Fitting a minibinder to a Chitinophaga sigma-70 factor

How does a small protein cover an oily surface that has charges along its edges? That is the problem posed by this site on a DNA-directed RNA polymerase sigma-70 factor from Chitinophaga, where helices display leucine, methionine and phenylalanine beside glutamate, lysine and arginine. Every structure and outcome here comes from a structure prediction model, and no binding has been measured.

Target sequence: MHLLEDTALLDMIKNDDRKAFTTIYDRYWDRLFASAFYHLKNTAAAEEIVQDIFVTIWQKRRGLEIDELSRYLAAMVRYAVYRYMAKEHQRRELHESAPMPAVAPAAPLEHKLMLEIVDKLSGDLPEKCRIVFRATKLYDQSLSDVAKQLNISPKTAEAHLTKALRIIRMNLGKAFHLFF

Starting binder, 93 residues: SSAASFLYLALFALPDEEVEKTEEIEELLTEGDEEIARELREEGISPDDPEAFRAFLRRFVRRRLPGYSDAAVERVAVALYFRYRILRMLGEV

Predicted complex (target, then binder):
């Protein structure tokens, strides 16, 4: 089964393609629900927020300019959650409204998903391995600069990176159990 | 960035049929990288061409896992696709 790109699906949605809309809905529903539920702890509210987001996308489909759909949807959920929570507190609060979530720089969707997988896997690394791996592979810092920051030799930093890559490599097979 | 993004990709990319992860499948998922790299080079297929690479992986998996269902082949191929692309991003293949 090939993955359809979100940009292709969005173009089809602009042309009233309901199958493309259903594909986007099925692709993102659980993630958006989990994000809303994490903050609200209320199933009915989280479901309503996510449903309203998809209704809005369909209704406004011809005017939407979306570079990265997953980031756009995440921002819509966070904004809707902030508004819901602010509404729940407005009876007693004389406070600023919640800020709109910032739009992160655009990246190809597949590459962003791969970085999310790598970031999650790196959380299981031993501490020094994790620091060196994230700094060099996710944050694009030189190995020598990282060694200096940690007060360790470049050889020691290289050993940490080598160990981290071996563990990541081993754990990638285990991380794909969801495919089964 | 979360495991939910990964689950979304898995949910949309995979058939509904349940597939049991056997020892043969686990071995291929952990030890196939060099063979995949060699065969890509021999066939002149770029791993940065998603359609060609996925088609290659389906053929590769069918050869290495004879007798497995189409659902099993697809699940293993998708897992190898993302594994290889991640390793490539990390400079490991």
């Amino acid at each position: 089964m090939h993955l359809l790109e979100d940009t292709a699906l969005l173009d089809m949605i602009k042309n009233d393609d309901r199958k493309a809309f259903t594909t986007i809905y099925d692709r993102y529903w659980d993630r958006l629900f989990a994000s809303a539920f994490y903050h609200l702890k209320n199933t009915a509210a989280a479901e309503e927020i996510v449903q309203d987001i998809f209704v809005t996308i369909w209704q406004k489909r011809r005017g939407l300019e979306i570079d990265e759909l997953s980031r756009y949807l995440a921002a819509m959920v966070r904004y809707a959650v902030y508004r819901y929570m602010a509404k729940e507190h407005q009876r007693r609060e004389l406070h600023e409204s919640a800020p709109m979530p910032a739009v992160a720089p655009a990246a190809p969707l597949e590459h962003k998903l791969m970085l999310e997988i790598v970031d999650k896997l790196s959380g299981d690394l031993p501490e020094k391995c994790r620091i060196v791996f994230r700094a060099t592979k996710l944050y694009d810092q030189s190995l020598s600069d990282v060694a200096k920051q940690l007060n360790i030799s470049p050889k020691t930093a290289e050993a940490h990176l080598t160990k981290a890559l071996r563990i990541i490599r081993m754990n990638l097979g285990k991380a794909f159990h969801l495919f089964f | 960035s979360s495991a939910a993004s990964f689950l979304y990709l898995a949910l949309f990319a995979l058939p509904d049929e349940e597939v049991e992860k056997t020892e043969e499948i686990e071995e291929l998922l952990t030890e196939g990288d060099e063979e995949i790299a060699r065969e890509l080079r021999e066939e002149g297929i770029s791993p940065d061409d998603p359609e060609a690479f996925r088609a290659f992986l389906r053929r590769f998996v069918r050869r290495r896992l004879p007798g497995y269902s189409d659902a099993a082949v697809e699940r293993v191929a998708v897992a190898l696709y993302f594994r290889y692309r991640i390793l490539r991003m990390l400079g490991e293949v």

The binder makes most of its initial contacts through its fourth helix. Each design adds mutations to the baseline, the best binder so far, and is compared with it.

What does L11→R/K21→F do? Binder L11 has no steady partner, while K21, in a loop, rests against target F180. Predicted binding is about the same, so the baseline stays. In a shifted pose, R11 meets target L178 and F179, hydrogen bonding to the latter's backbone, and F21 touches target H177 and F180. Extra contacts alone evidently guarantee no gain.

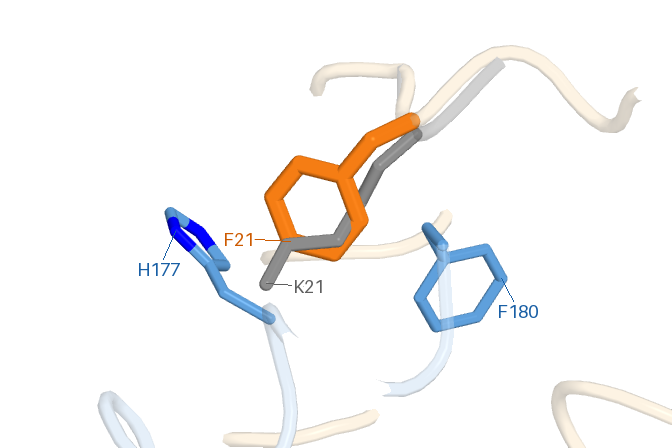
K21→F beside target H177 and F180, with the old side chain gray, the new one orange and target residues blue. Dashes in these pictures mark polar contacts in a single prediction; the text goes by what most predictions agree on, which may be fewer bonds.

How does D33→G/V78→E fare? Binder D33 forms a salt bridge with target R169, and V78 grazes target F179. The modelled interface deteriorates. E78 finds a salt bridge with target R71, but G33 has no steady contact, and binder R83 loses its hydrogen bond to the R169 backbone. The new pairing probably cannot repay those losses, and glycine may also loosen the second helix.

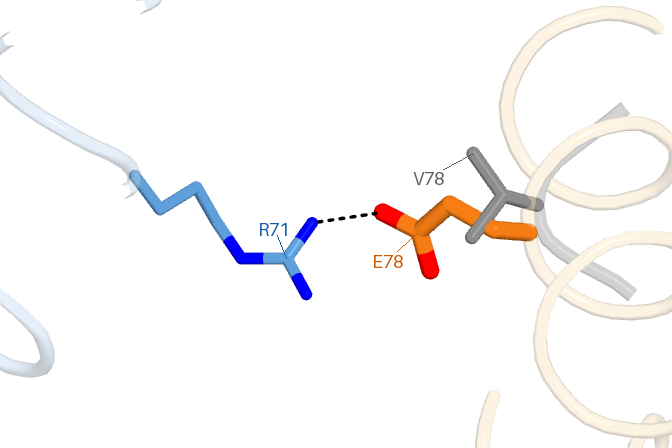
V78→E shown with target R71.

What about F82→K/I86→L, both in the fourth helix? Binder F82 lies against target E110, and I86 sits among target M114, I117 and L172. The pair is computed to be highly unfavorable, and the binder cannot be placed reliably. Adding a charge while reshaping a nonpolar neighbor may spoil the helix's fit, though either mutation could be responsible.

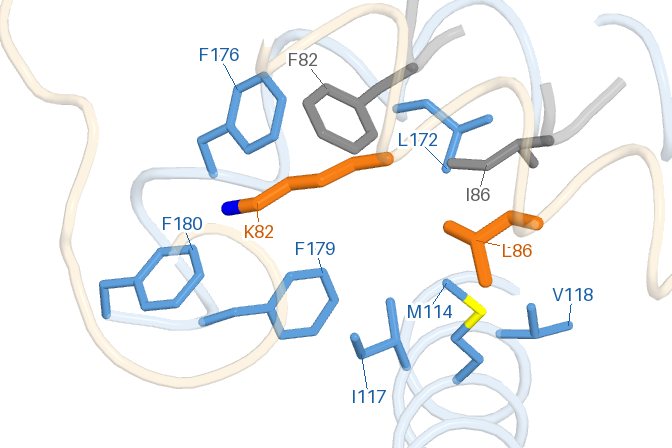
F82→K/I86→L with target residues including M114, I117, L172 and F176.

Does F6→L/F12→H/K21→H/M89→V make a difference? Binder F6 brushes target I117, F12 has no steady partner, K21 touches target F180, and M89 covers target H111, M114 and L115. This design underperforms in silico. L6 reaches target R31, I117 and K120, H21 hydrogen bonds to target H177, and V89 keeps methionine's partners. Binder L90 stops packing against target K137, a possible cost that cannot be traced to one mutation.

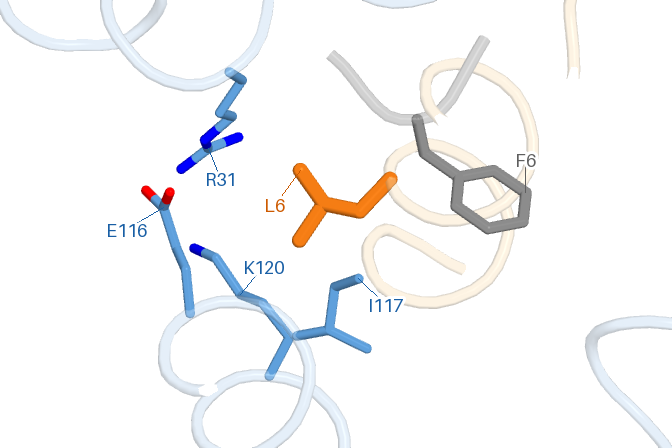
F6→L near target R31, E116, I117 and K120.

What happens with S2→N/Y8→K/L14→E/I86→L? Of these binder residues, only I86 has steady contacts, with target M114, I117 and L172. The combination is predicted to weaken binding. The first three positions still have no steady partners, while L86 keeps M114 and L172 but loses I117. Leucine branches farther from the backbone than isoleucine and may fit this spot less well.

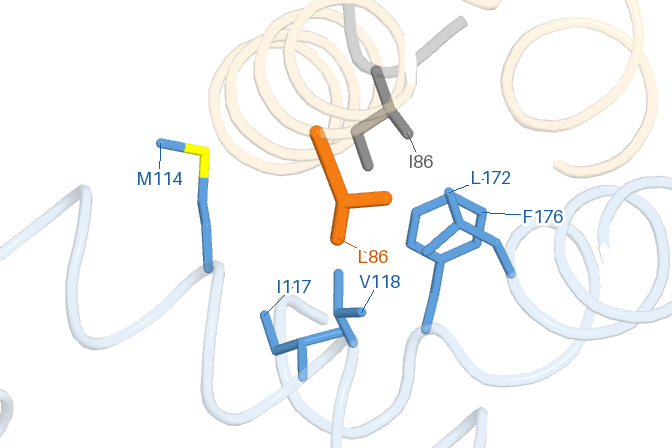
I86→L among target M114, I117, V118, L172 and F176.

Where does L7→I/L11→R/K21→F/R75→K lead? Binder L7 and L11 lack steady contacts, and K21 and R75 both touch target F180. The modelled interface improves, and all four mutations enter the baseline. As the pose shifts, I7 meets target F179, R11 grazes target L178, F21 spans target H177 and F180, and K75 stays on F180. Since L11→R/K21→F was neutral, the gain seems to need L7→I, R75→K or both, perhaps to settle the binder against the target's aromatic end.

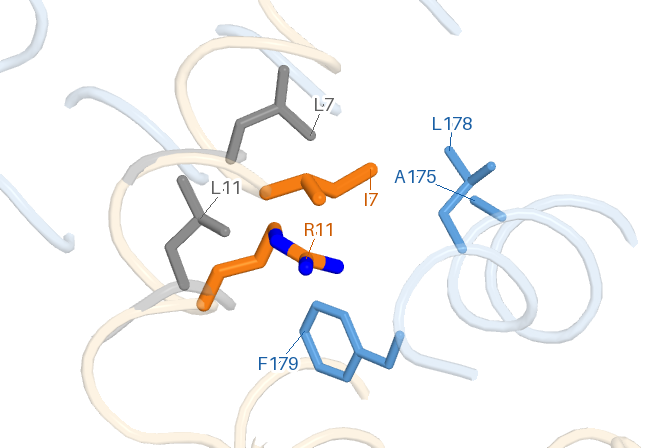
L7→I/L11→R beside target A175, L178 and F179.

How does the new baseline respond to F21→A/I86→Y? Binder F21 contacts target H177 and F180, and I86 still sits among target M114, I117 and L172. The pair is predicted to diminish binding sharply, with no dependable pose. Alanine removes an aromatic surface and tyrosine may be too bulky for isoleucine's place, but the two effects cannot be separated.

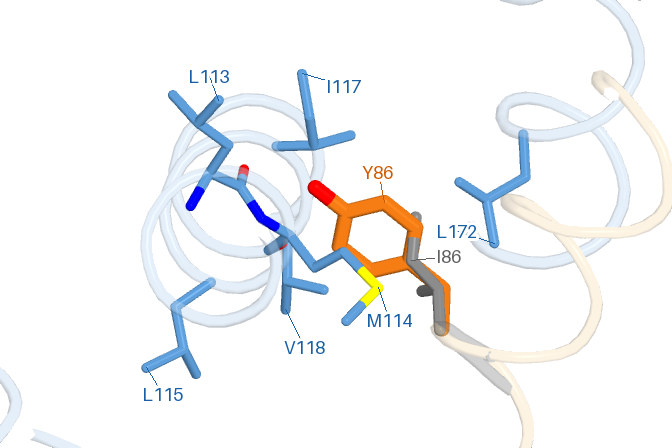
I86→Y overlaid on the earlier pose, near target M114, I117, V118 and L172.

What comes of swapping isomers, I25→L/I86→L? Binder I25 touches target F180, and I86 touches target M114, I117 and L172. The modelled interface deteriorates severely. L25 retains F180, but L86 again loses I117, and the shifted binder picks up contacts elsewhere. Every design with leucine at 86 has fallen behind, which suggests that shape matters even when size and hydrophobicity are preserved.

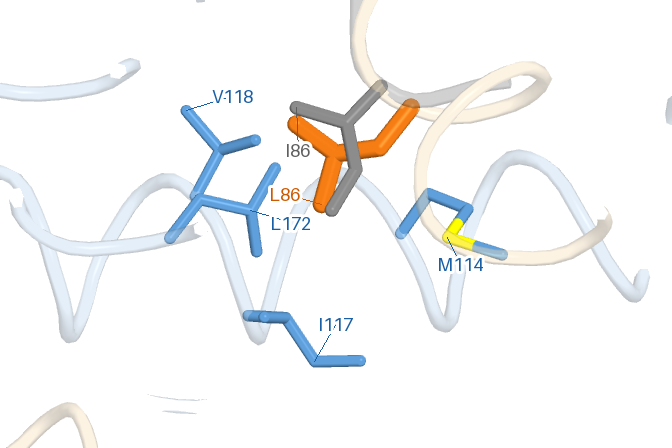
I86→L with target M114, I117, V118 and L172.

And L9→M/L29→W/I86→A/L87→R? Binder L9 has no steady partner, and L29 skims target G173, F176 and F180. I86 occupies its nonpolar patch, while L87 lies against target R169 and L172. This set is computed to be strongly unfavorable and yields no trustworthy pose. Plausible causes include crowding by tryptophan, a cavity left by alanine and repulsion between the new arginine and target R169.

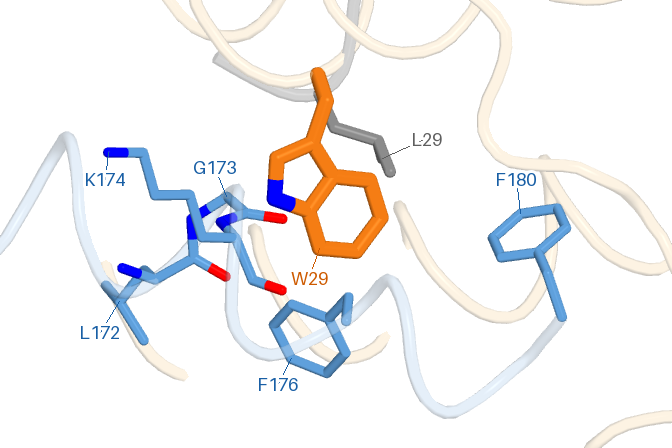
L29→W overlaid on the earlier pose, near target G173, F176 and F180.

What is the effect of Y8→F/K75→R/L87→A/E92→L? Binder Y8 has no steady contact, K75 touches target F180, and L87 touches target R169 and L172. E92 rests on target L165 and holds R169 through a salt bridge and a backbone hydrogen bond. The design underperforms in silico. R75 keeps F180, but A87 loses both partners and L92 retains only L165. Binder R83 also loses its hydrogen bond to R169, so uncovering that target arginine is a likely cost.

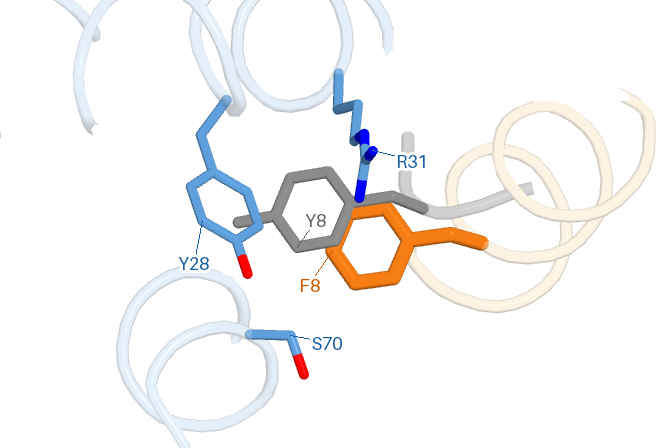
Y8→F shown with target Y28, R31 and S70.

What if the combination is S5→N/E92→L? Binder S5 has no steady partner, and E92 engages target L165 and R169. Predicted binding is essentially unchanged, and the baseline stands. N5 makes no steady contact, while L92 lies against both L165 and R169. Packing may substitute for the salt bridge, which points toward the other mutations as the source of the previous decline.

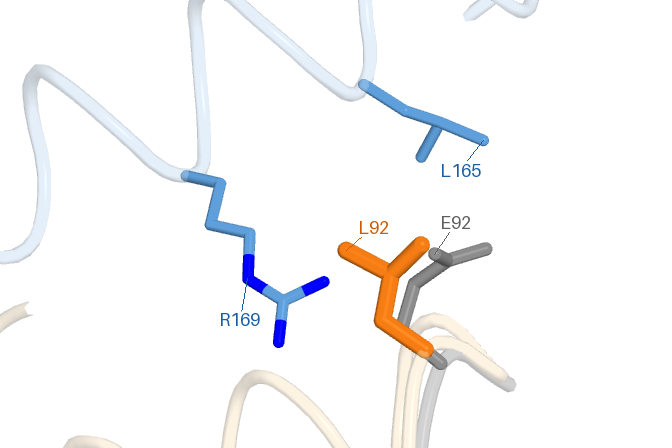
E92→L beside target L165 and R169.

Does Y8→H/R54→L change anything? Neither binder residue is in steady contact with the target. The pair is computed to be neutral and is not kept. H8 just reaches target L109, and L54 has no steady partner. Contacts come and go elsewhere as the pose shifts, apparently balancing out.

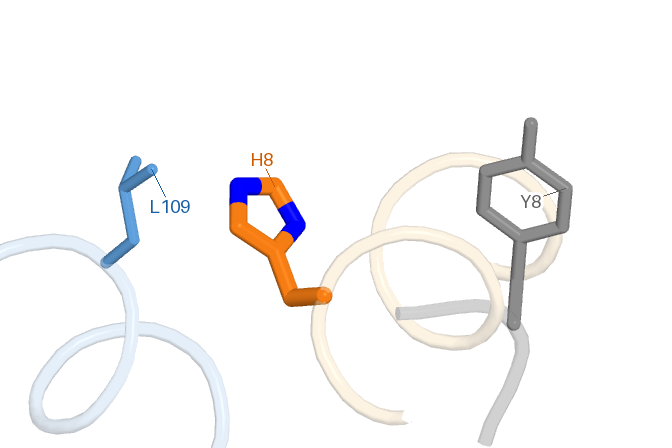
Y8→H near target L109.

How about V19→M/E92→L? Binder V19, in a loop, touches target F180, and E92 engages target L165 and R169. The modelled interface holds level, leaving the baseline in place. M19 keeps F180 and adds a backbone hydrogen bond to it, while L92 again covers L165 and R169. The charge at binder position 92 once more looks dispensable.

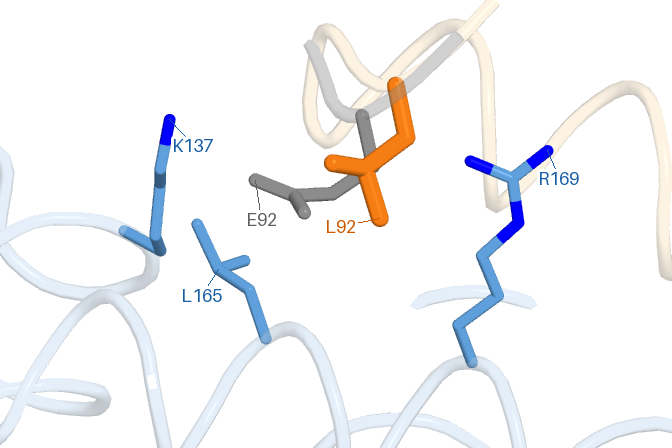
E92→L with target K137, L165 and R169.

What follows from V19→T/R83→A? Binder V19 touches target F180. R83 leans on target F176 and hydrogen bonds to the backbone of target R169, bringing two positive charges close together. The pair is predicted to boost binding greatly, and both mutations join the baseline. A83 nestles against target L172 and F176, while T19 only grazes F180. In the shifted pose, binder F21 and E26 reach target K174, and E26 also meets target G173. Removing arginine's bulk and repulsion plausibly lets the helices fit together better, although no design isolates R83→A.

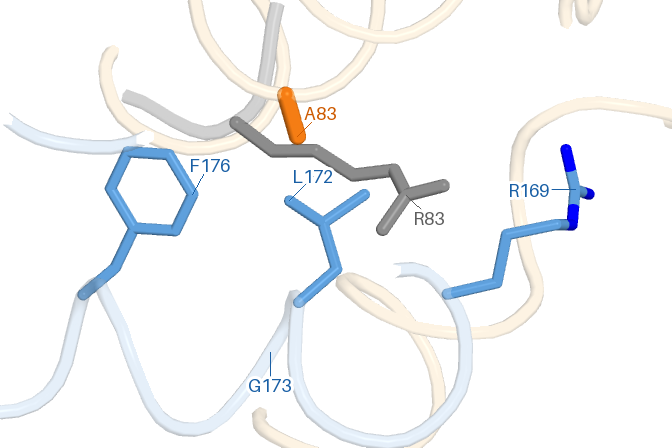
R83→A among target R169, L172, G173 and F176.

What does T30→Y/F82→V do to this baseline? Binder T30 touches target M170 and hydrogen bonds to the backbone of target G173, while F82 now spans target E110, L113, M114 and F176. The design underperforms badly in silico. Y30 touches G173 without the hydrogen bond, V82 only skims target M114 and I117, and the recently gained contacts with target K174 vanish. Valine is probably too small to replace the ring, and tyrosine may displace the second helix.

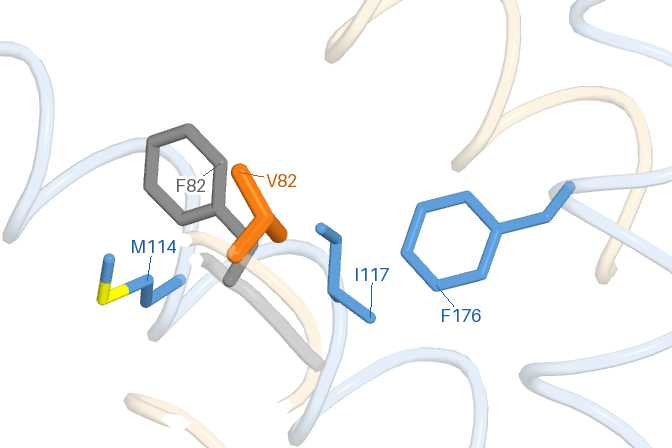
F82→V near target M114, I117 and F176.

How does K75→L/L87→Y compare? Binder K75 rests on target F180, and L87 on target R169 and L172. These mutations are predicted to weaken binding substantially. Both new side chains keep the same partners, so local contacts do not explain the drop. Elsewhere, binder L14, F21 and I25 lose target F179, K174 and F180, respectively, perhaps because the larger tyrosine nudges the binder aside.

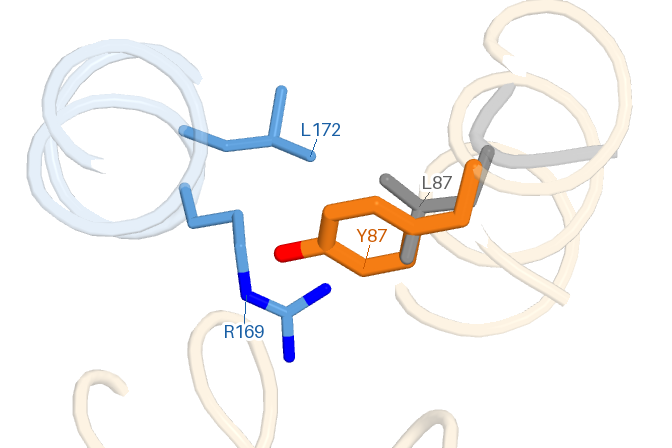
L87→Y beside target R169 and L172.

What results from L14→F/F21→L/L29→H/R85→Y? Binder L14 touches target F179, F21 touches target K174, H177 and F180, and L29 touches target G173. R85 lies on target M114 and forms a salt bridge with target E110. The set is computed to be very unfavorable, leaving the binder's placement uncertain. Tyrosine cannot preserve that salt bridge, but any of the other changes could contribute.

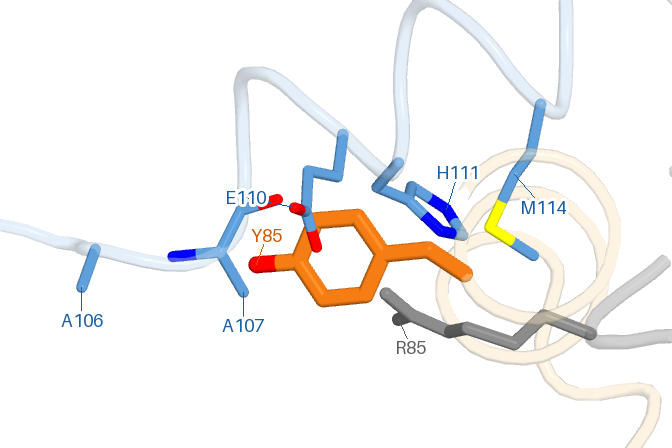
R85→Y overlaid on the earlier pose, near target E110, H111 and M114.

The best design overall carries L7→I/L11→R/V19→T/K21→F/R75→K/R83→A. It far outperforms the starting binder in silico, and its interface is predicted with confidence.

Final sequence: SSAASFIYLARFALPDEETEFTEEIEELLTEGDEEIARELREEGISPDDPEAFRAFLRRFVRRRLPGYSDAAVEKVAVALYFAYRILRMLGEV

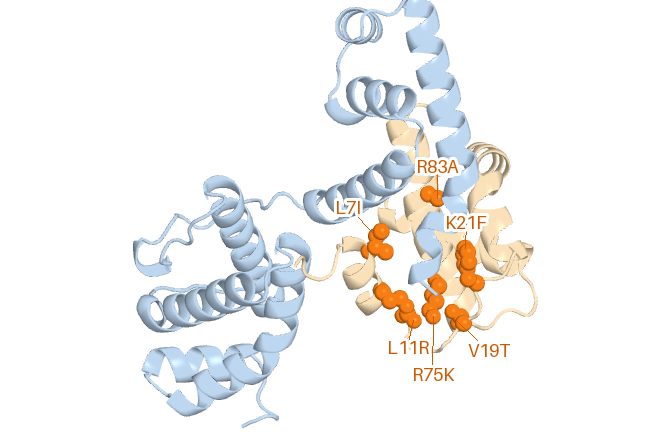
The final complex, with the target pale blue, the binder pale orange and side chains that differ from the start as orange spheres.

The predictions favor a binder whose fourth helix presents a closely fitted nonpolar face. That means an aromatic ring at 82 against target L113, M114 and F176, isoleucine at 86 against target M114, I117 and V118, and leucine at 87 against target R169 and L172. A small, uncharged residue appears to suit 83. Binder M89 and L90 extend this face toward target L115, F133 and L165.

Around that core, the best model covers the target's aromatic end, F179 and F180, with binder L14, F21, I25 and K75, while binder I7 lies across target L113, I117 and L178. Polar partners line the edges: binder D33 pairs with target R169, binder R85 pairs with target E110, and binder T30 hydrogen bonds to the backbone of target G173. Position 92 accepted either glutamate or leucine on an earlier baseline.

Because the mutations came in groups, the cautions are inferences. The predictions argue against replacing binder I86, even with leucine, against shrinking or charging F82, against resizing L87, and against placing positive charge beside target R169. They favor side chains that match the local shape and charge over those that merely add contacts.